Design review of a nanobody against a tail tube protein

The target is a tail tube protein, possibly only one domain of it. The structures are modelled, and every change in binding was predicted rather than measured.

Target: MAFNNTPSDLVIEDARLLFTNFAGSSTRFNPDGGKREFSVAIPLNLVEDLERDGWNVKYRKNKDGEFDPERPYLGVKVSYKFRAPAIWLVTGGRKQLLTEDTVGTLDNITIKTADVVIHPSVYDIRGQKGISAYVKELYVVMDDESASFAAKYAELD

Starting nanobody, numbered sequentially along the chain: DVQLVESGGGLVQPGGSLRLSCAYSGSGVKVYFVDWYRQAPGKERELVAGIEVAYGPSADSTNYADSVKGRFTISRDSAKNTVYLQMNSLKPEDTAVYYCNAEASGGSEGENYWGQGTQVTVSS

The predicted pose of the binder on its target:
Amino acid sequence: MAFNNTPSDLVIEDARLLFTNFAGSSTRFNPDGGKREFSVAIPLNLVEDLERDGWNVKYRKNKDGEFDPERPYLGVKVSYKFRAPAIWLVTGGRKQLLTEDTVGTLDNITIKTADVVIHPSVYDIRGQKGISAYVKELYVVMDDESASFAAKYAELD
Amino acid sequence: DVQLVESGGGLVQPGGSLRLSCAYSGSGVKVYFVDWYRQAPGKERELVAGIEVAYGPSADSTNYADSVKGRFTISRDSAKNTVYLQMNSLKPEDTAVYYCNAEASGGSEGENYWGQGTQVTVSS
């Protein structure tokens, strides 16, 4: 596969984030921890274009262990090592930029909606080429019963 | 680690109703999906109903097996971390062990946790 052109950033509005580990906590499959990542459900109508452009679209497994073509997703990495992503927590009509030290709080909230911009990073390892997905921008709207009351009065500035 | 406890099973006559409960708990692990499965003797385990629980109640998404649509309703109480399966118009073919499954954070993919099951028997 020859990559003469890198695909454009992927924008998904009203994205569903799954299995988040913004904190980089240890897990059964990564017992040492340190990997900040999450999954994003992919709208079915985007799958063909994304696969053609070289994105590594994966599919969730049924309980029988077979891949389900109706549930595509991308694994997305969160890295602060080169250029920090702009990750925002939105509550009560206000937004707060999260830092490497605070982004882990996203693992512990109830999400209402999210909008995400994903940057493709092309790699070539011993002739095996592909795309790693990195979050560039993320807005996470928190779902909180008290937030609707606070948001109502925040409009009064 | 996620722990799941099912309850509410029992013996009921055809046309009757039961409500199953699945209480889930776990420190440091966020649950995204809770599903009910059932397995009758000699048959493979099958999905009955599922609900997404990681988002707020206005964003709940549910799904049902065709064989139970219109008769079964899945719901949750987010304050109690409990999912319910209301089973109405029960038929003998609904006889099975009902299992609760939670799909939760475990890395880049979800991890599945299973309860011990609760027996539902629909018989005259």
């Amino acid at each position: 596969m020859a990559f003469n052109n890198t695909p454009s950033d992927l924008v998904i509005e009203d994205a569903r984030l799954l299995f988040t580990n913004f904190a980089g906590s240890s897990t059964r499959f990564n017992p040492d921890g340190g990997k900040r990542e999450f999954s994003v459900a992919i709208p079915l109508n985007l799958v063909e274009d994304l696969e053609r452009d070289g994105w590594n679209v994966k599919y969730r497994k049924n309980k029988d262990g077979e891949f389900d073509p109706e549930r595509p997703y991308l694994g997305v990495k969160v890295s602060y090592k080169f250029r920090a992503p702009a990750i925002w927590l939105v509550t009560g009509g206000r937004k707060q930029l999260l830092t490497e030290d605070t982004v882990g709080t996203l693992d512990n909230i109830t999400i209402k909606t999210a909008d995400v911009v994903i940057h493709p990073s092309v790699y070539d390892i011993r002739g095996q080429k592909g795309i790693s997905a990195y979050v560039k921008e993320l807005y996470v709207v928190m779902d909180d019963e008290s937030a609707s009351f606070a948001a109502k009065y925040a409009e009064l500035d | 680690d996620v722990q799941l406890v099912e309850s509410g099973g029992g013996l009921v006559q055809p046309g009757g109703s039961l409500r199953l409960s699945c209480a889930y708990s776990g420190s440091g692990v966020k649950v995204y999906f809770v599903d009910w499965y059932r397995q009758a003797p000699g048959k493979e385990r099958e999905l009955v109903a599922g609900i997404e629980v990681a988002y707020g109640p206005s964003a709940d998404s549910t799904n049902y097996a065709d064989s139970v649509k219109g008769r079964f309703t899945i719901s949750r109480d987010s304050a109690k971390n409990t999912v319910y399966l209301q089973m109405n118009s029960l038929k003998p073919e609904d006889t099975a062990v009902y299992y609760c499954n939670a799909e939760a954070s475990g890395g880049s993919e979800g991890e599945n946790y299973w309860g011990q099951g609760t027996q539902v028997t629909v018989s005259s």

The first variant carries tryptophan in place of Phe33 and proline in place of Gly106. In terms of binding the target, this pair presumably makes the binder inferior to the starting design, which stays the current lead. In the lead, Phe33 in CDR1 packs against the target's Leu18, Phe19 and Arg60, while Gly106 in CDR3 lightly touches its Thr27 and Phe29. The model of the variant is too uncertain to show what replaces those contacts. Proline's rigidity may disturb the loop, but the two mutations can't be separated.

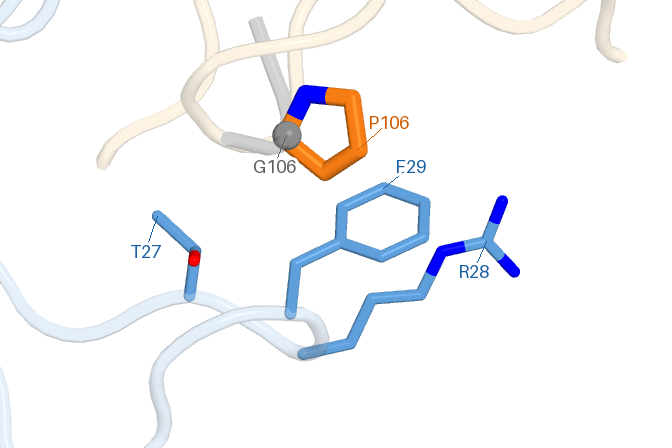
Proline in place of Gly106, with the old side chain in gray, the new one in orange and the target's Thr27, Arg28 and Phe29 in blue. The close-ups each come from a single predicted structure, whose polar contacts are dashed; the discussion ignores those that don't recur across predictions.

Next come arginine in place of Tyr32, tyrosine in place of Phe33 and lysine in place of Glu52. Predicted outcome: a large loss of affinity, so the lead is unchanged. Tyr32 packs on the target's Leu18 and Phe19 and hydrogen-bonds to Thr20 and to the backbone of Phe19 and Thr20. Phe33 sits beside it, and Glu52 in CDR2 forms a salt bridge with the target's Arg16. Lysine would set positive charge against that arginine, a likely contributor, though the new interface isn't reliably modelled and the blame stays shared.

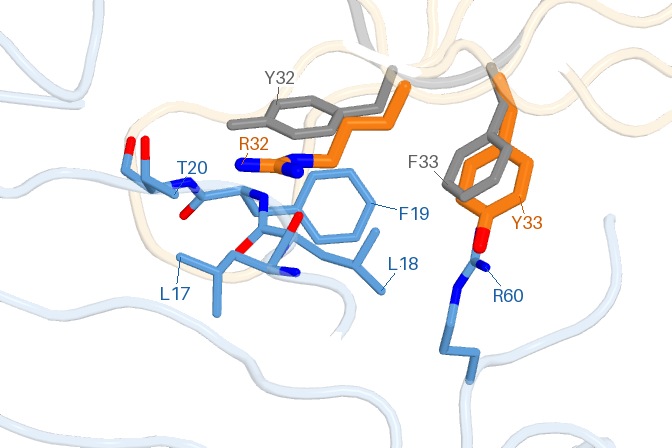
Arginine in place of Tyr32 and tyrosine in place of Phe33, laid onto the earlier design's pose, with target residues Leu17, Leu18, Phe19, Thr20 and Arg60.

The third variant has a single mutation, tryptophan in place of Tyr55 in CDR2. It is a predicted hit comparable to the current lead, and it isn't carried forward. Tyr55 packs on the target's Arg16, Ile111 and Lys112, and its side chain hydrogen-bonds to the backbone of Leu17. Tryptophan keeps the packing and extends it to Leu17 and Thr113, but loses the hydrogen bond; elsewhere, the binder's Glu111 no longer packs on the target's Phe29. The wider aromatic surface probably offsets the lost polar contact.

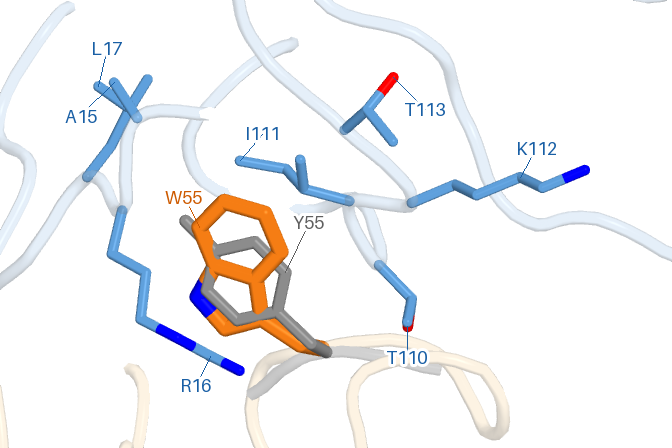
Tryptophan in place of Tyr55, with target residues Ala15, Arg16, Leu17, Thr110, Ile111, Lys112 and Thr113.

Phenylalanine in place of Tyr55 is now combined with leucine in place of Ser108 in CDR3. In comparison to the current lead, the binder carrying both shows a predicted gain in affinity for the target, and both are carried forward. Phe55 gives up the hydrogen bond to Leu17 and has only light contact with Arg16, Leu17, Thr110 and Ile111. Ser108 packed on the target's Glu37; Leu108 packs on Glu37, Phe38, Ser39 and Gly75, and its backbone still hydrogen-bonds to Ser39. Leucine's larger nonpolar side chain is the likelier source of the gain, but the pair was not split.

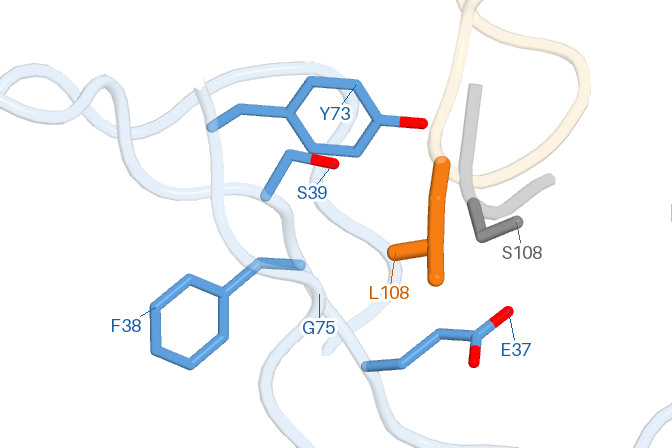
Leucine in place of Ser108, with target residues Glu37, Phe38, Ser39, Tyr73 and Gly75.

The variant with lysine in place of Ala54 in CDR2 was built from that new lead. Toward the target, it is predicted to be the stronger binder, and Lys54 is kept. Ala54 only grazed the target's Thr110 and Ile111, whereas lysine packs on Thr110, plausibly because its chain is longer. The whole pose also shifts. Lys30 now hydrogen-bonds to the backbone of Asp107 instead of Ile109, and Phe55 packs on Ile109 and pairs backbone to backbone with Thr110. In exchange, Tyr32 loses its packing on Leu18 and its hydrogen bond to the backbone of Phe19.

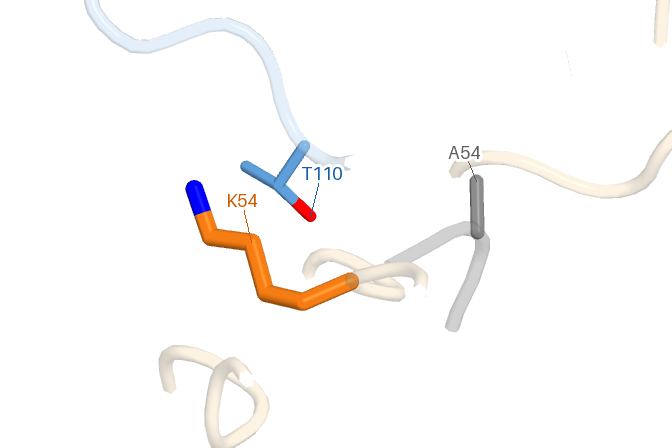
Lysine in place of Ala54, with the old binder laid onto the new pose and target residue Thr110.

Valine in place of Glu111 in CDR3 is tested alone. In terms of binding the target, it presumably makes the binder inferior to the current lead, so Glu111 stays. In this pose Glu111 has slight contact with the target's Lys61, and valine finds no lasting contact at all. The backbone hydrogen bond from the binder's Gly106 to the target's Asn21 disappears too. Losing a negative charge near a lysine may account for part of the drop.

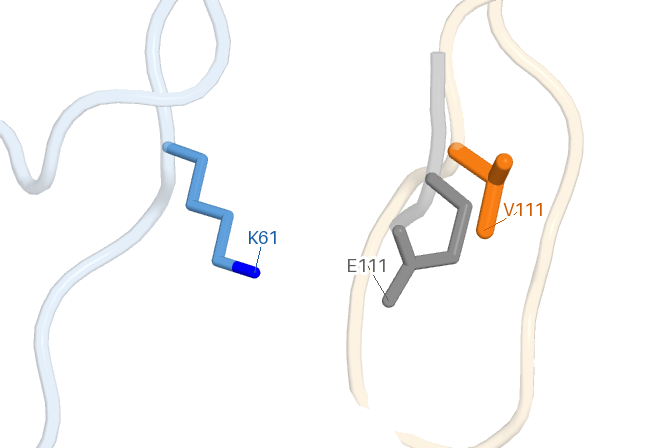
Valine in place of Glu111, with target residue Lys61.

Asparagine in place of Tyr32 is paired with isoleucine in place of Leu108. Predicted outcome: a large loss of affinity, with the lead unchanged. Tyr32 packs on the target's Phe19 and hydrogen-bonds to the backbone of Thr20, while Leu108 packs on Glu37, Phe38 and Gly75. The variant's interface can't be modelled with confidence. Asparagine has no aromatic ring to set against Phe19, which may matter, but isoleucine's share is unknown.

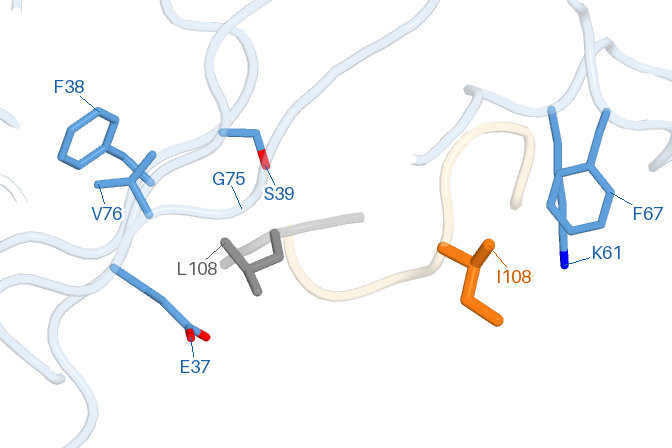
Isoleucine in place of Leu108, laid onto the earlier design's pose, with target residues Glu37, Phe38, Ser39, Lys61, Phe67, Gly75 and Val76.

Three mutations follow: serine in place of Gly56, aspartate in place of Ser58 and valine in place of Glu111. The binder with all three is a far weaker predicted hit than the current lead, and none is kept. Gly56 in CDR2 pairs backbone to backbone with the target's Asn108, and the side chain of Ser58, also in CDR2, hydrogen-bonds to the backbone of Asp143. No dependable contacts can be read for the variant. Aspartate brings negative charge close to the target's Asp143, a plausible source of repulsion, though this set alone doesn't isolate it.

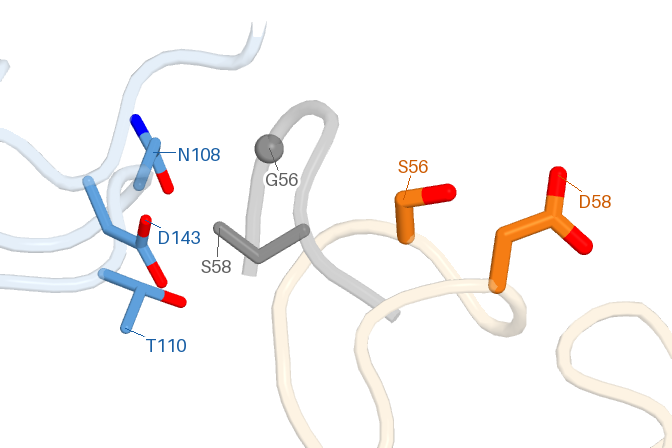
Aspartate in place of Ser58 and serine in place of Gly56, laid onto the earlier design's pose, with target residues Asn108, Thr110 and Asp143.

The next variant has asparagine in place of Gly28, serine in place of Phe55 and serine in place of Pro57. In comparison to the current lead, it shows a large predicted loss of affinity for the target and is dropped. Gly28 in CDR1 brushes the target's Ser26, Thr27 and Arg28, and Pro57 in CDR2 brushes Glu145. Phe55 does more, packing on Asn108 and Ile109 and making backbone hydrogen bonds with Thr110. Serine can't supply phenylalanine's nonpolar surface, which probably hurts, but the new pose is unclear and the mutations came together.

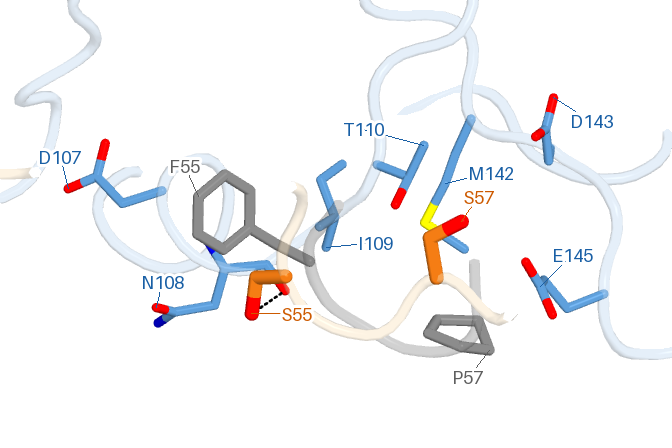
Serine in place of Phe55 and of Pro57, with target residues Asp107, Asn108, Ile109, Thr110, Met142, Asp143 and Glu145.

Leucine in place of Gly56, glutamine in place of Ser58 and threonine in place of Leu108 were built together into the current lead. Toward the target, this variant is predicted to be much the weaker binder, and the lead stands. The mutations fall on the backbone pairing with Asn108, the hydrogen bond to Asp143 and the packing on Glu37, Phe38 and Gly75. Threonine is smaller and more polar than leucine, so it may fill that last patch less well. No trustworthy interface emerges, and the three effects remain entangled.

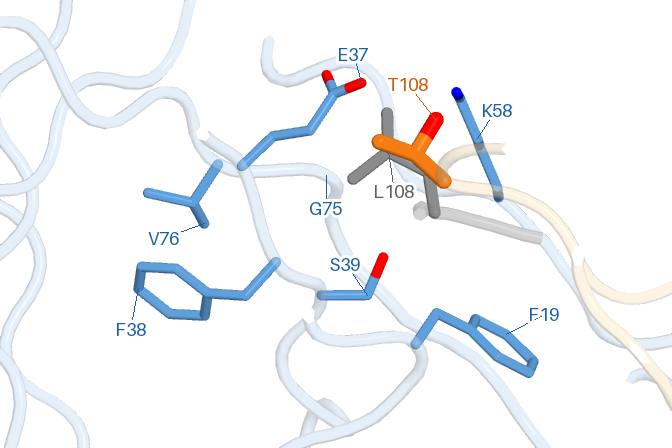
Threonine in place of Leu108, with target residues Phe19, Glu37, Phe38, Ser39, Lys58, Gly75 and Val76.

Aspartate in place of Ser58 now appears by itself. In terms of binding the target, it presumably makes the binder far inferior to the current lead, so Ser58 stays. Here the loss belongs to one mutation. Serine's side chain hydrogen-bonds to the backbone of the target's Asp143, and the variant gives no secure picture of what aspartate does instead. Repulsion between like charges near Asp143 is the simplest inference.

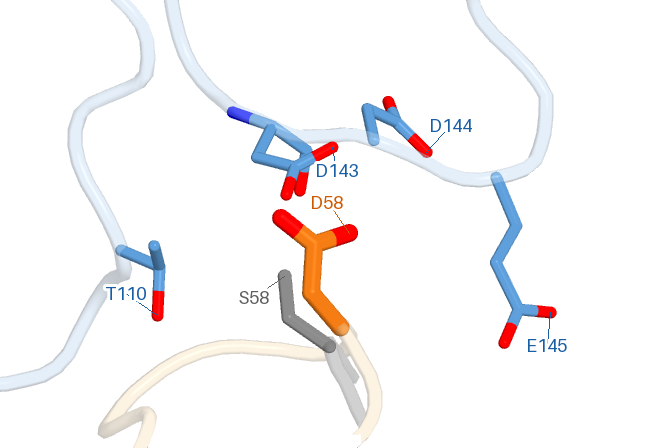
Aspartate in place of Ser58, laid onto the earlier design's pose, with target residues Thr110, Asp143, Asp144 and Glu145.

Phenylalanine in place of Ser58 is combined with serine in place of Gly107 and valine in place of Leu108. Predicted outcome: a large loss of affinity, and nothing is carried forward. Gly107 in CDR3 lies lightly along the target's Phe19, Thr20, Asn21, Glu37, Phe38 and Ser39, next to the patch under Leu108. The new contacts can't be resolved. Phenylalanine's side chain can't make the hydrogen bond that Ser58 makes to Asp143, one possible cause among three.

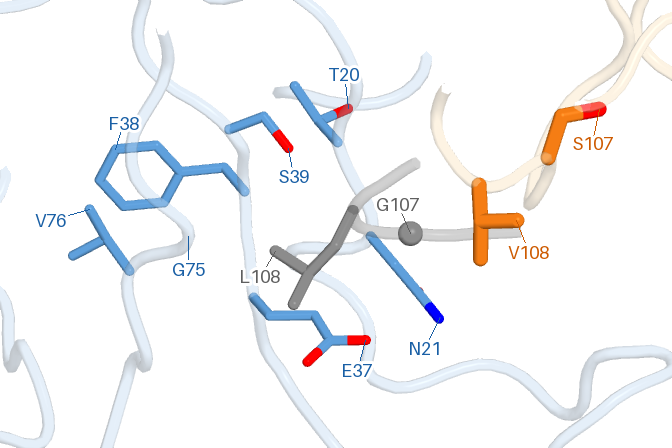
Valine in place of Leu108 and serine in place of Gly107, laid onto the earlier design's pose, with target residues Thr20, Asn21, Glu37, Phe38, Ser39, Gly75 and Val76.

This variant carries arginine in place of Tyr32, serine in place of Lys54 and proline in place of Ser105. It is a far weaker predicted hit than the current lead, which is retained. Tyr32 and Ser105, the latter in CDR3, both pack on the target's Phe19, and Lys54 packs on Thr110. Arginine lacks the aromatic ring that tyrosine sets against Phe19, a likely but unproven factor. The modelled pose is too doubtful to say more.

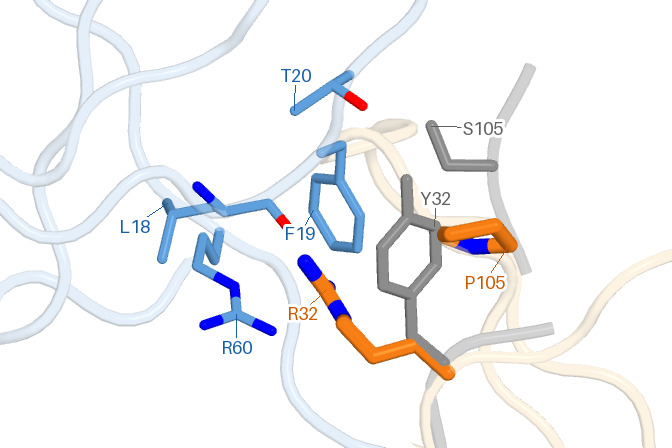
Arginine in place of Tyr32 and proline in place of Ser105, laid onto the earlier design's pose, with target residues Leu18, Phe19, Thr20 and Arg60.

Alanine in place of Ser27, tyrosine in place of Gly56 and phenylalanine in place of Leu108 come next. In comparison to the current lead, the binder carrying them shows a predicted loss of affinity for the target, and the lead is unchanged. Position 27 in CDR1 has no steady contact either way. Tyr56 pairs by backbone with Ile111 and packs on Lys112, Asp143 and Glu145; Phe108 keeps leucine's contacts and adds Val76; Glu111 gains a salt bridge with Arg28 and packing on Phe29. Against this, hydrogen bonds from Lys30 to Asp107, Phe55 to Thr110 and Gly106 to Asn21 are lost. The contacts don't explain the result.

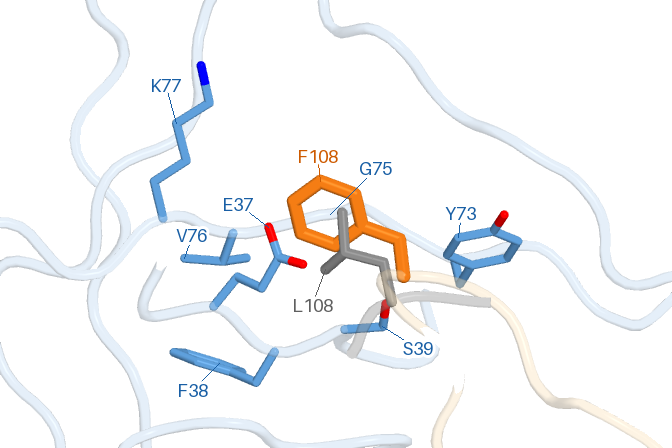
Phenylalanine in place of Leu108, with target residues Glu37, Phe38, Ser39, Tyr73, Gly75, Val76 and Lys77.

Phenylalanine in place of Leu108 returns, this time with leucine in place of Gly110 in CDR3. Toward the target, this variant of the current lead is predicted to be far the weaker binder, and neither mutation is kept. Gly110 only skims the target's Phe19. A bulky side chain may not fit where glycine has none, but the interface is not convincingly modelled and the pair is not separated.

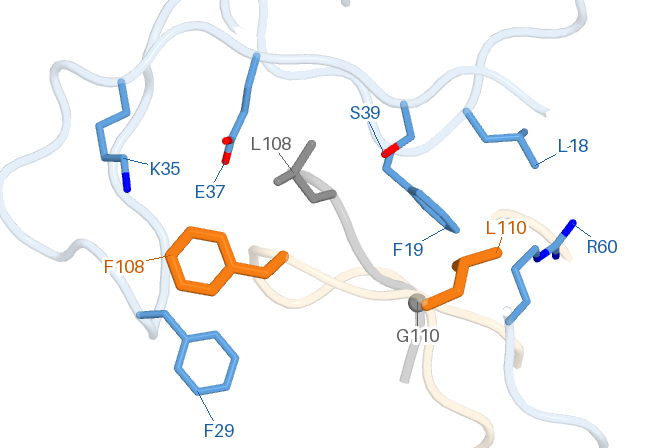
Phenylalanine in place of Leu108 and leucine in place of Gly110, with target residues Leu18, Phe19, Phe29, Lys35, Glu37, Ser39 and Arg60.

Here alanine replaces Lys54, serine replaces Gly56 and valine replaces Glu111. In terms of binding the target, the three together presumably make the binder superior to the current lead, and all are carried forward. Ala54 gives up the packing on Thr110 for light contact with Ile109, Thr110 and Ile111. Ser56 pairs by backbone with Ile111, packs on Lys112 and hydrogen-bonds to Asp143. The pose shifts, and Val111 now packs on Arg28 and Phe29. Lys30 again reaches the backbone of Ile109, and Tyr32 regains Leu18 and the backbone of Phe19, while Phe55 loses its contacts with Ile109 and Thr110. Serine's added polar contact may help, but no single mutation earns the credit.

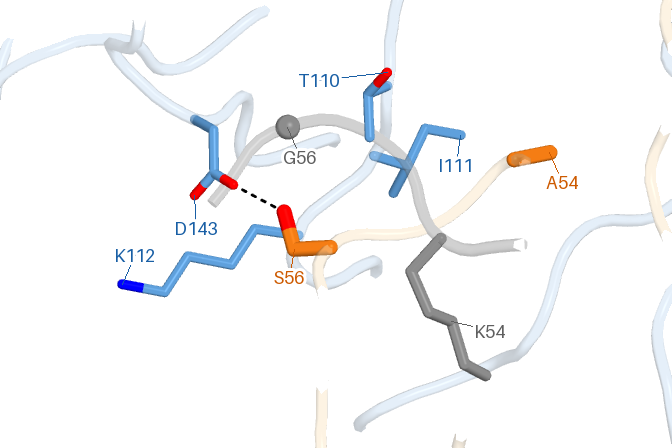
Serine in place of Gly56 and alanine in place of Lys54, with the old binder laid onto the new pose and target residues Thr110, Ile111, Lys112 and Asp143.

Threonine in place of Gly110 is a single mutation in this new lead. Predicted outcome: a large loss of affinity, so glycine stays. Gly110 has only slight contact with the target's Phe19 and Phe29, and no firm pose shows where threonine goes. The added bulk is a reasonable suspect, since nothing else changed.

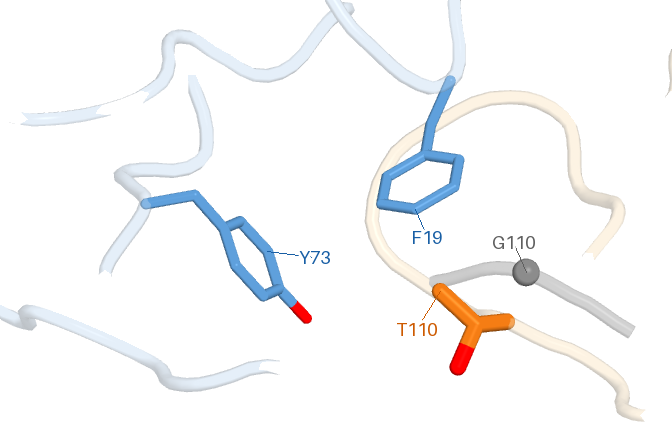
Threonine in place of Gly110, with target residues Phe19 and Tyr73.

Valine in place of Phe33, serine in place of Gly110 and valine in place of Tyr113 are made together. The binder with these is a far weaker predicted hit than the current lead, and none is kept. Phe33 packs on the target's Leu18 and Arg60, and Tyr113 in CDR3 hydrogen-bonds to Arg28. Valine's side chain can't form that hydrogen bond, a probable cost, but the interface is poorly defined and the shares are unknown.

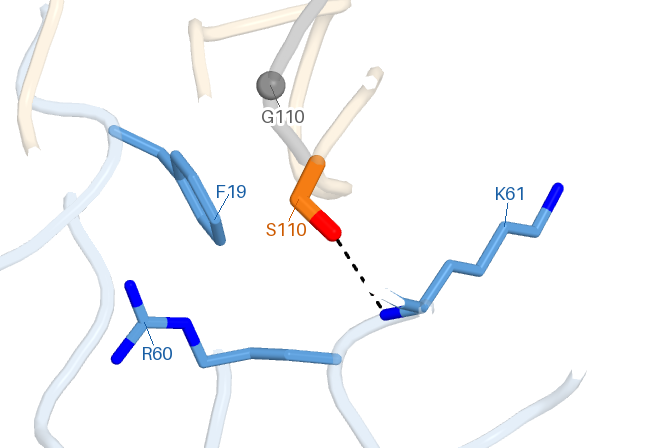
Serine in place of Gly110, with target residues Phe19, Arg60 and Lys61.

The best design overall is therefore the one with Phe55, Ser56, Leu108 and Val111, and with position 54 back to its original alanine. It is predicted to bind far better than the start, though its modelled interface is only moderately certain.

Final nanobody: DVQLVESGGGLVQPGGSLRLSCAYSGSGVKVYFVDWYRQAPGKERELVAGIEVAFSPSADSTNYADSVKGRFTISRDSAKNTVYLQMNSLKPEDTAVYYCNAEASGGLEGVNYWGQGTQVTVSS

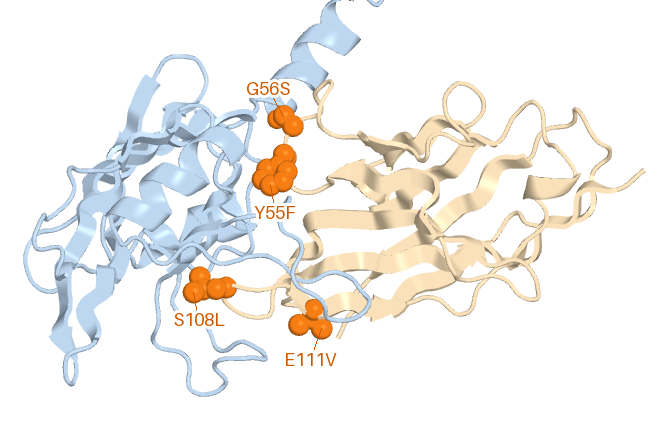
The whole final complex, with the target in pale blue, the binder in pale orange and the side chains that differ from the start as orange spheres.

For this target, the predictions favor a nonpolar side chain at binder position 108, against Glu37, Phe38 and Gly75. Leucine is the best seen there; isoleucine, valine, threonine and phenylalanine all appear in losing variants, though always in company. They favor an aromatic residue at 55, near Leu17 and Ile111: tryptophan matches tyrosine, and phenylalanine belongs to a winning pair. Tyr32 and Phe33, set against Leu18, Phe19 and Arg60, are best left alone, since every variant that changes them loses, again never in isolation. Glu52 suits Arg16, and reversing its charge looks unwise.

The clearest warnings come from single mutations. Position 58 should keep serine near Asp143 and avoid aspartate, and position 110 should keep glycine, as threonine alone is costly. At 56, serine fits the best design, while leucine and tyrosine occur only in losing sets. Positions 54 and 111 depend on the pose: lysine at 54 helps in one background, yet alanine sits in the final design, and valine at 111 loses alone but packs on Arg28 and Phe29 in the winning combination. Such positions are worth retesting whenever the pose moves.